Engineer: A phenylalanine on a strand stands out in this site on a Brevibacterium DNA-binding protein. How does an 89-residue minibinder engage it?

Target: MSYFDLRFQLKQAVNDSEAMRFGEQGFFFDSSDSVPYVTVDVSGDNAADQALYEAHRKLQADGLDVERAVPNLVTASSMANRFGVSRQAAQRWSKAESFPLPIITDGTTLWYWPDVRSWVQSERGKTTFDECQYPTLDDYTLFNAALLGAGASAA

Starting binder: SEEEEELKKERKLLIMKIRRHFNRLKELGMKDFTEEQRKEVEKYQKEFEEFEEEEDVEEEKKNLPGMKEMSKKLALIVQKILLKKRRKQ

Analyst: Binder helices 1 and 3 both touch that residue, Phe28. Helix 1 also meets target Tyr3 and Asp5, while helix 3 covers target Asp16, Ala19 and Met20. All structures and binding outcomes here come from computation, not measurement.

Engineer: What happens with binder Arg20 to Asn in helix 1 and Gln79 to Trp in helix 3?

Analyst: The mutant scores far below the starting design, our current lead. Asn20 hydrogen-bonds to target Tyr3 and Asp5 but loses the Asp5 salt bridge. Trp79 still packs, but drops glutamine's hydrogen bond to the target Phe29 backbone. Either loss could matter.

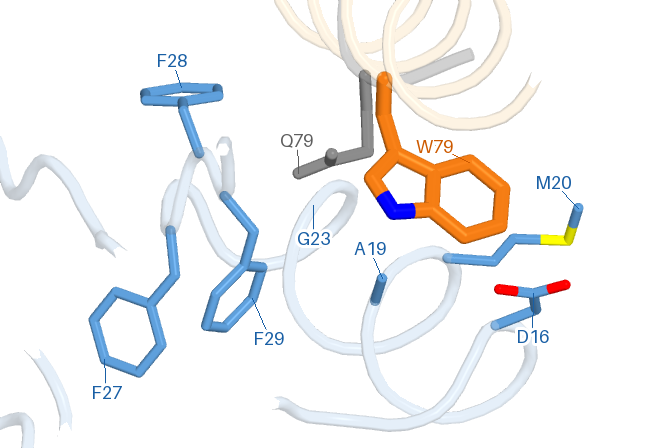
Gln79 to Trp near target Ala19, Met20 and Phe29, with the old side chain gray, the new one orange and target residues blue. Throughout, dashed lines are the polar contacts of just the one model drawn; the discussion ignores those that don't recur across predictions.

Engineer: And Leu13 to Gln with Arg24 to Glu, both in helix 1?

Analyst: Predicted affinity decreases sharply. Gln13 still touches target Met1, but Glu24 loses the salt bridge to target Asp5, and like charges may repel.

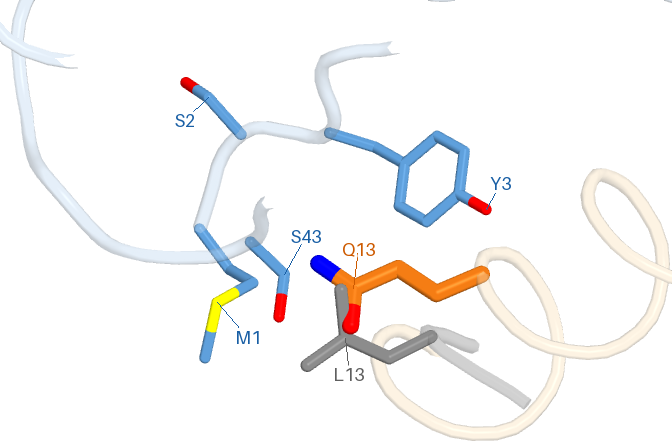
Leu13 to Gln beside target Met1 and Tyr3.

Engineer: What about Ala75 to Ser and Leu83 to Arg in helix 3?

Analyst: That is a predicted loss. Ser75 stays against target Phe28. Leu83 spans target Asp16, Ala19 and Met20, whereas arginine keeps only Asp16, probably sacrificing hydrophobic contact.

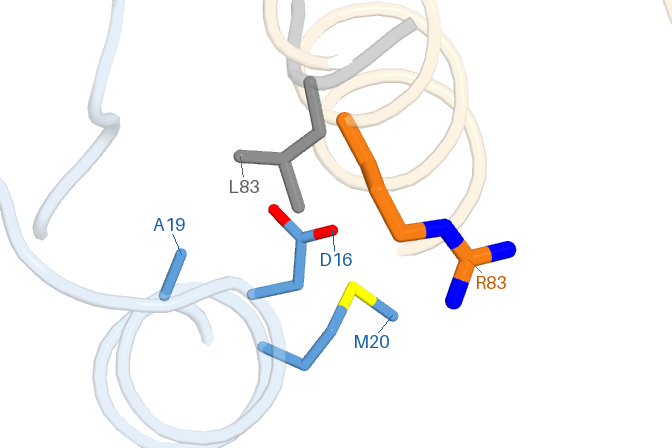
Leu83 to Arg near target Asp16, Ala19 and Met20.

Engineer: Lys9 to Leu in helix 1, with Gln79 to Arg?

Analyst: This mutant is predicted to bind much worse. Leu9 still meets target Met1. Arg79 trades the target's Phe29 backbone for Gly23's, and binder Leu76 and Lys80 leave target Met20, suggesting helix 3 sits less snugly.

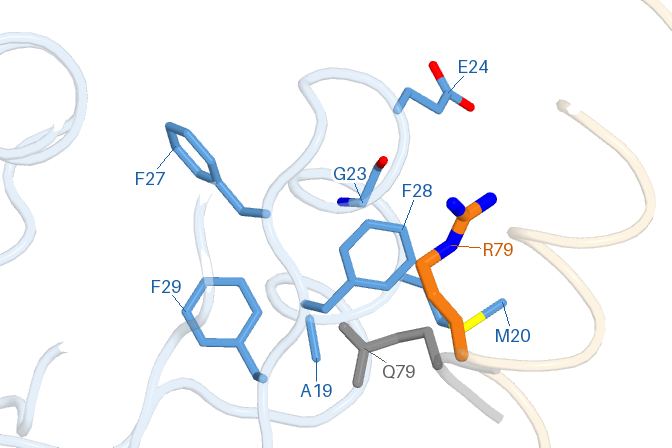
Gln79 to Arg near target Gly23, Phe28 and Phe29.

Engineer: How do binder Leu82 to Arg and Arg87 to Lys fare, late in helix 3?

Analyst: They score below the current lead. Lys87 preserves the salt bridge to target Asp16. Binder Arg82 gains one to target Asp30 but abandons Phe28, perhaps a poor trade, since exposed charges are already well solvated.

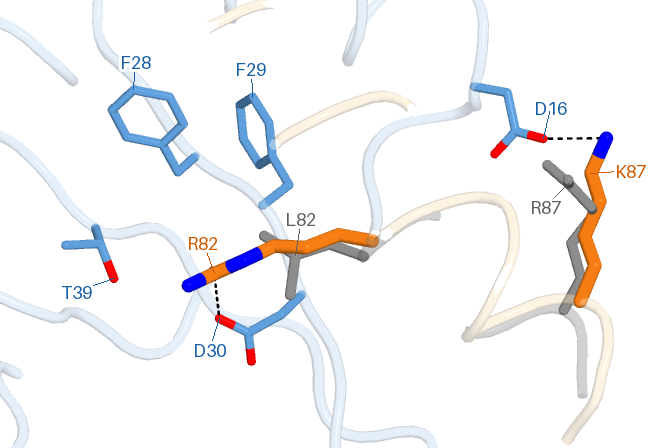
Leu82 to Arg and Arg87 to Lys near target Asp16, Phe28 and Asp30.

Engineer: Lys17 to Arg and Arg20 to Lys in helix 1?

Analyst: Predicted affinity is essentially unchanged, so the current lead stays. Both still pack against target Tyr3, and Lys20 retains the positive charge that pairs with target Asp5.

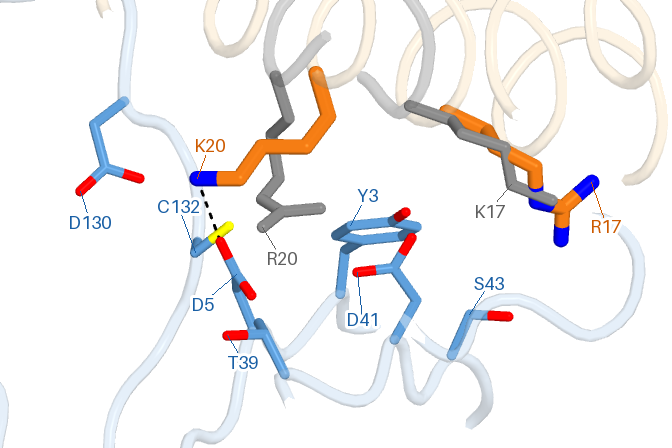
Lys17 to Arg and Arg20 to Lys near target Tyr3 and Asp5.

Engineer: What of Arg19 to Lys in helix 1, with Leu83 to His?

Analyst: The predicted loss is large. Lys19 keeps the salt bridge to target Glu131. His83 hydrogen-bonds to target Asp16 but gives up Ala19 and Met20, making it the likelier cause.

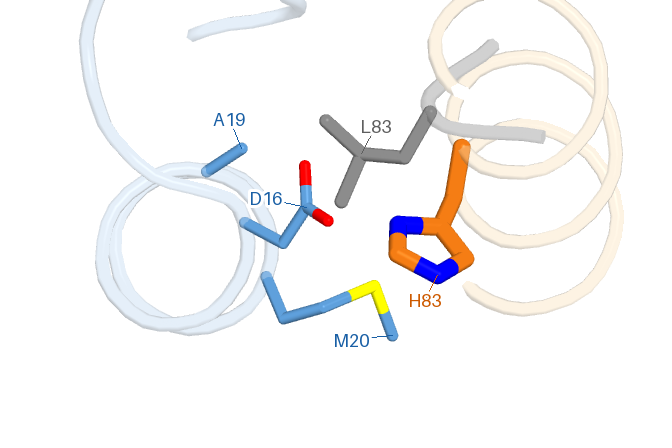
Leu83 to His beside target Asp16, Ala19 and Met20.

Engineer: Asn23 to Gln in helix 1, with Lys80 to Glu in helix 3?

Analyst: The mutant scores above the current lead and replaces it. The longer Gln23 grazes target Arg82 and Phe129, where asparagine has no stable contact. Glu80 packs on target Met20 as lysine does. These small differences don't clearly explain the result.

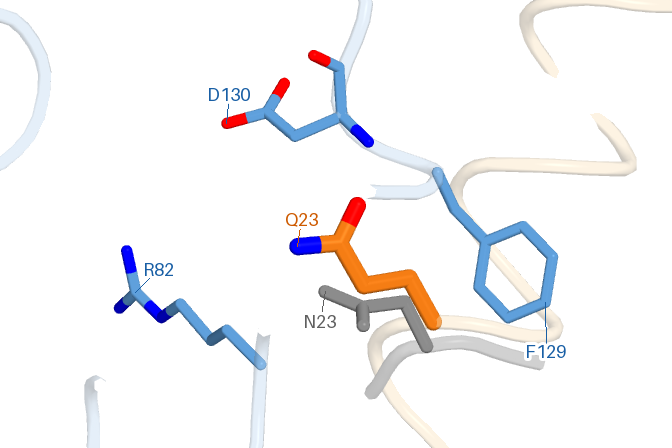
Asn23 to Gln near target Arg82 and Phe129.

Engineer: On that design, what about Met16 to Phe in helix 1, with Leu83 to His?

Analyst: Predicted affinity decreases steeply. Phe16 retains target Tyr3, but binder Lys9 and Leu13 lose target Met1, and Lys17 loses Tyr3. His83 again misses target Ala19 and Met20, consistent with that patch preferring leucine.

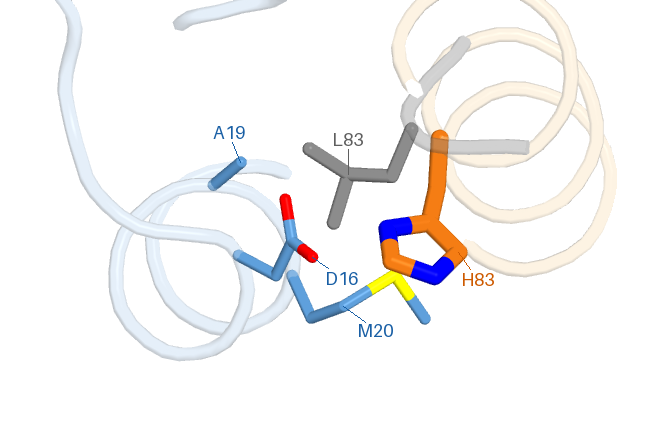
Leu83 to His facing target Asp16, Ala19 and Met20.

Engineer: Leu13 to Ile, with Met70 to Leu in helix 3?

Analyst: It scores about level with the current lead and isn't kept. Ile13, similarly hydrophobic, covers the same target Met1 and Ser43. Neither residue at binder position 70 steadily touches the target.

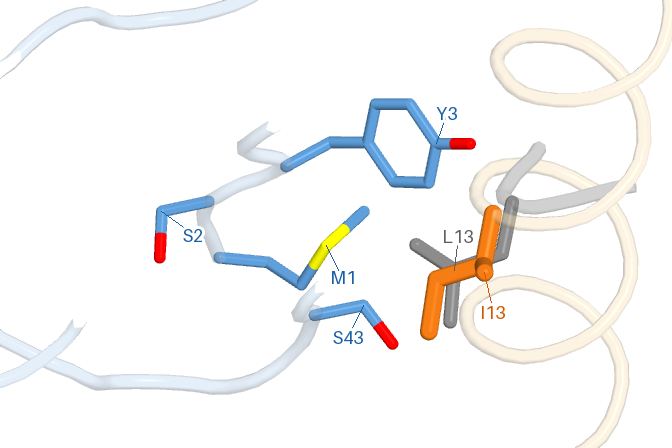
Leu13 to Ile near target Met1 and Ser43.

Engineer: And Glu27 to Ser in helix 1, with Arg87 to Met?

Analyst: The pair is predicted to bind worse. Ser27 loses the salt bridge to target Arg82, and Met87 only brushes target Asp16. Removing two charge pairs is the probable cost.

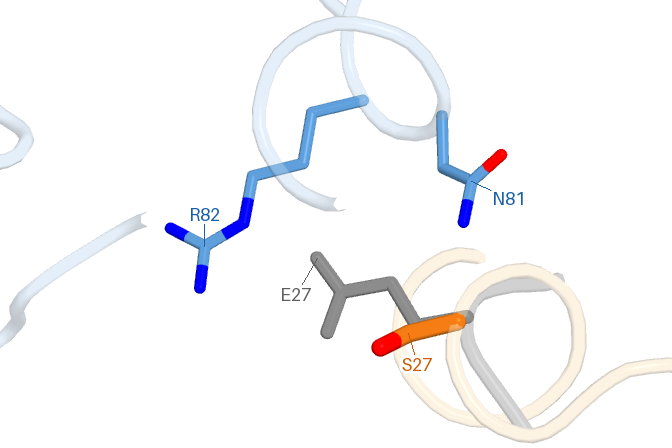
Glu27 to Ser near target Asn81 and Arg82.

Engineer: Leu13 to Phe with Gln79 to Lys?

Analyst: That scores far below the current lead. Phe13 keeps its contacts and adds target Gly44. Lys79, like arginine, bonds to the target's Gly23 backbone instead of Phe29's, while binder Leu76 and Glu80 lose target Met20. Glutamine's amide can both donate and accept hydrogen bonds, which may suit that strand.

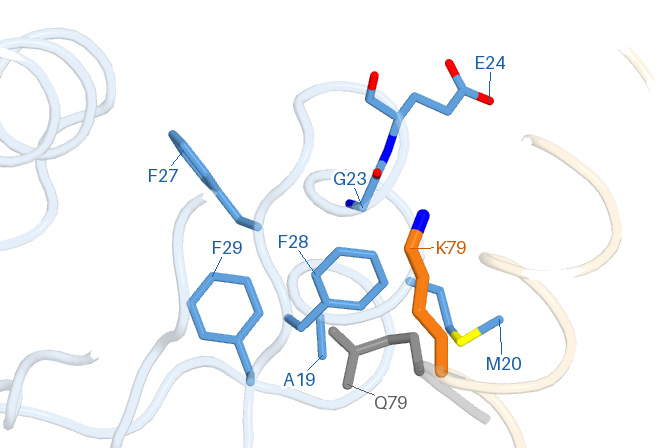
Gln79 to Lys near target Met20, Gly23 and Phe29.

Engineer: How about Glu80 to Gln and binder Leu82 to Ile?

Analyst: They bring a large predicted loss. Gln80 remains on target Met20, but Ile82 contacts target Asp30 instead of Phe28. Binder Arg86 and Gln89 also lose hydrogen bonds to the backbone of target Val14 and Ser31. Isoleucine's branching may fit poorly here.

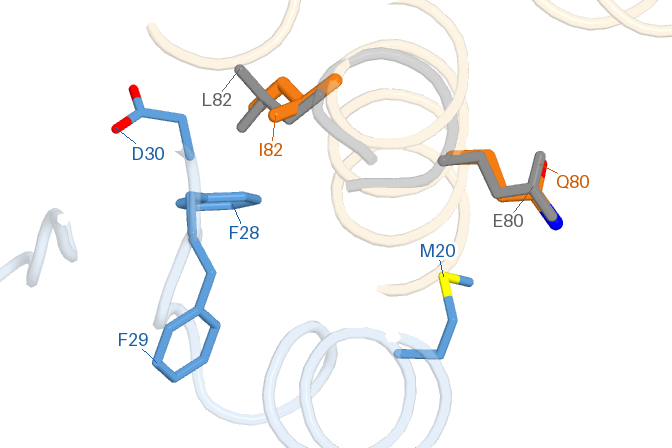
Glu80 to Gln and Leu82 to Ile near target Met20, Phe28 and Asp30.

Engineer: Gln23 to Gly and Lys26 to Tyr in helix 1?

Analyst: Predicted affinity holds about steady, and the current lead stands. Gly23 loses a faint contact with target Arg82, while Tyr26 packs against target Phe129, which lysine only skims. The effects might cancel.

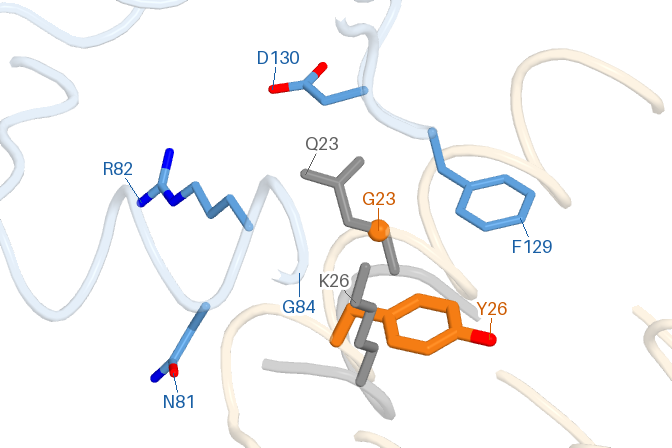
Gln23 to Gly and Lys26 to Tyr near target Arg82 and Phe129.

Engineer: Arg24 to Asp with Gln79 to Phe?

Analyst: It is predicted to bind far worse, and its placement is too uncertain to assign contacts. In the current lead, Arg24 pairs with target Asp5 and Asp41, which would plausibly repel aspartate. Phenylalanine's side chain also cannot make Gln79's hydrogen bond.

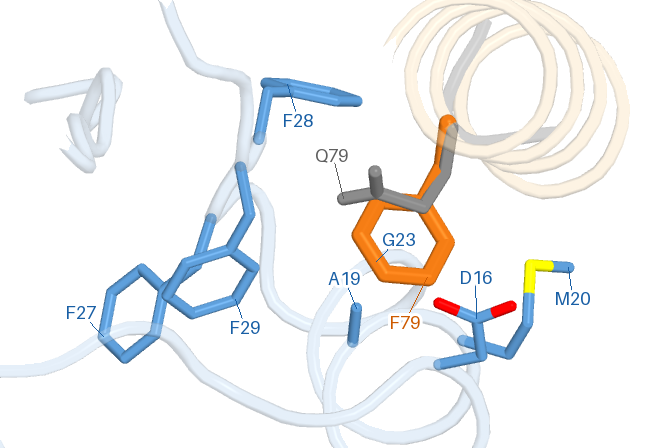
Gln79 to Phe, overlaid on the current lead's pose, near target Met20 and Phe29.

Engineer: Arg19 to Lys, with Gln45 to Phe in helix 2?

Analyst: This is a predicted gain, and it becomes the current lead. Lys19 keeps the salt bridge to target Glu131 and adds packing on target Phe129. Phe45 meets that same ring, where glutamine has no lasting contact, and binder Gln23 now bonds to the backbone of target Arg82 and Phe129. Covering the ring probably helps, though neither replacement is tested alone.

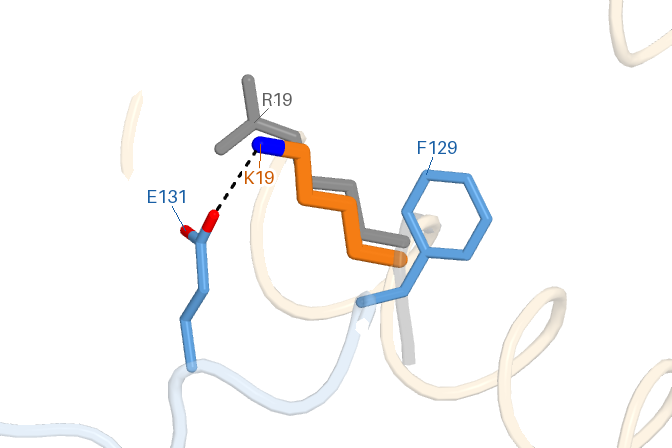
Arg19 to Lys near target Phe129 and Glu131.

Engineer: From there, Met16 to Leu and Arg24 to Lys?

Analyst: Predicted affinity increases, so both carry forward. Leu16 touches target Tyr3 and Glu131 just as methionine does. Lys24 keeps the salt bridge to target Asp5 and packs against Phe28, perhaps serving both charge and ring.

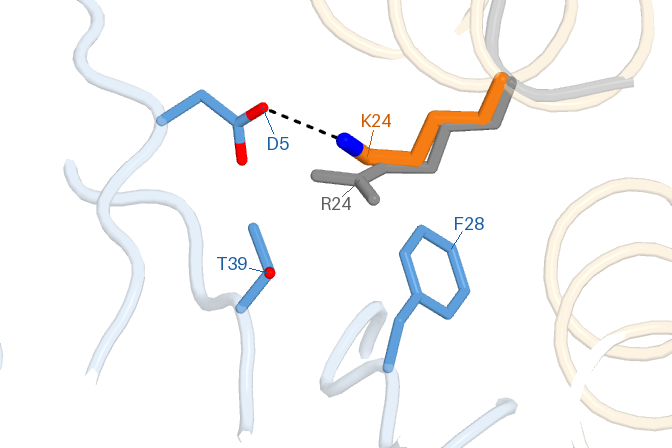
Arg24 to Lys near target Asp5 and Phe28.

Engineer: Which design comes out best overall?

Analyst: That one, which scores far above the start with a confidently modelled interface. It carries Met16 to Leu, Arg19 to Lys, Asn23 to Gln, Arg24 to Lys, Gln45 to Phe and Lys80 to Glu.

Final binder: SEEEEELKKERKLLILKIKRHFQKLKELGMKDFTEEQRKEVEKYFKEFEEFEEEEDVEEEKKNLPGMKEMSKKLALIVQEILLKKRRKQ

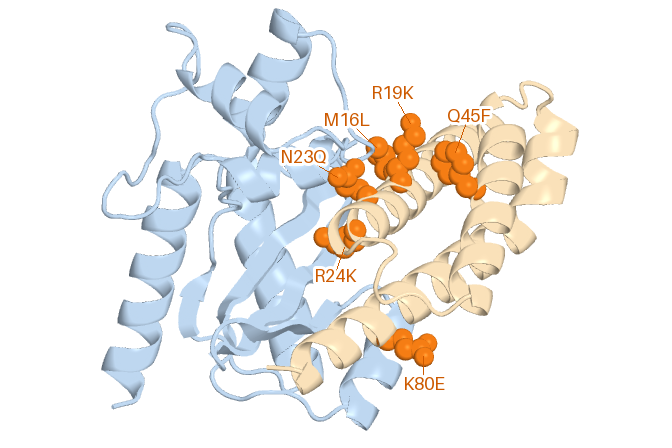
The final complex, with the target pale blue, the binder pale orange and side chains that differ from the start as orange spheres.

Engineer: So what does this target want from a binder?

Analyst: Every mutant pairs two replacements, so single positions are inferences. On binder helix 3, the predictions favor Gln79 for the target's Phe29 backbone, Leu82 for its Phe28, and Leu83 for its Ala19 and Met20. They favor positive side chains at binder positions 19, 20, 24 and 87, facing target Glu131, Asp5 and Asp16, and Glu27 opposite target Arg82. Binder Phe45 appears to suit target Phe129, and leucine or isoleucine serves at binder position 13. They disfavor acids at binder position 24, aromatic or positive residues at 79, arginine or isoleucine at 82, and histidine or arginine at 83.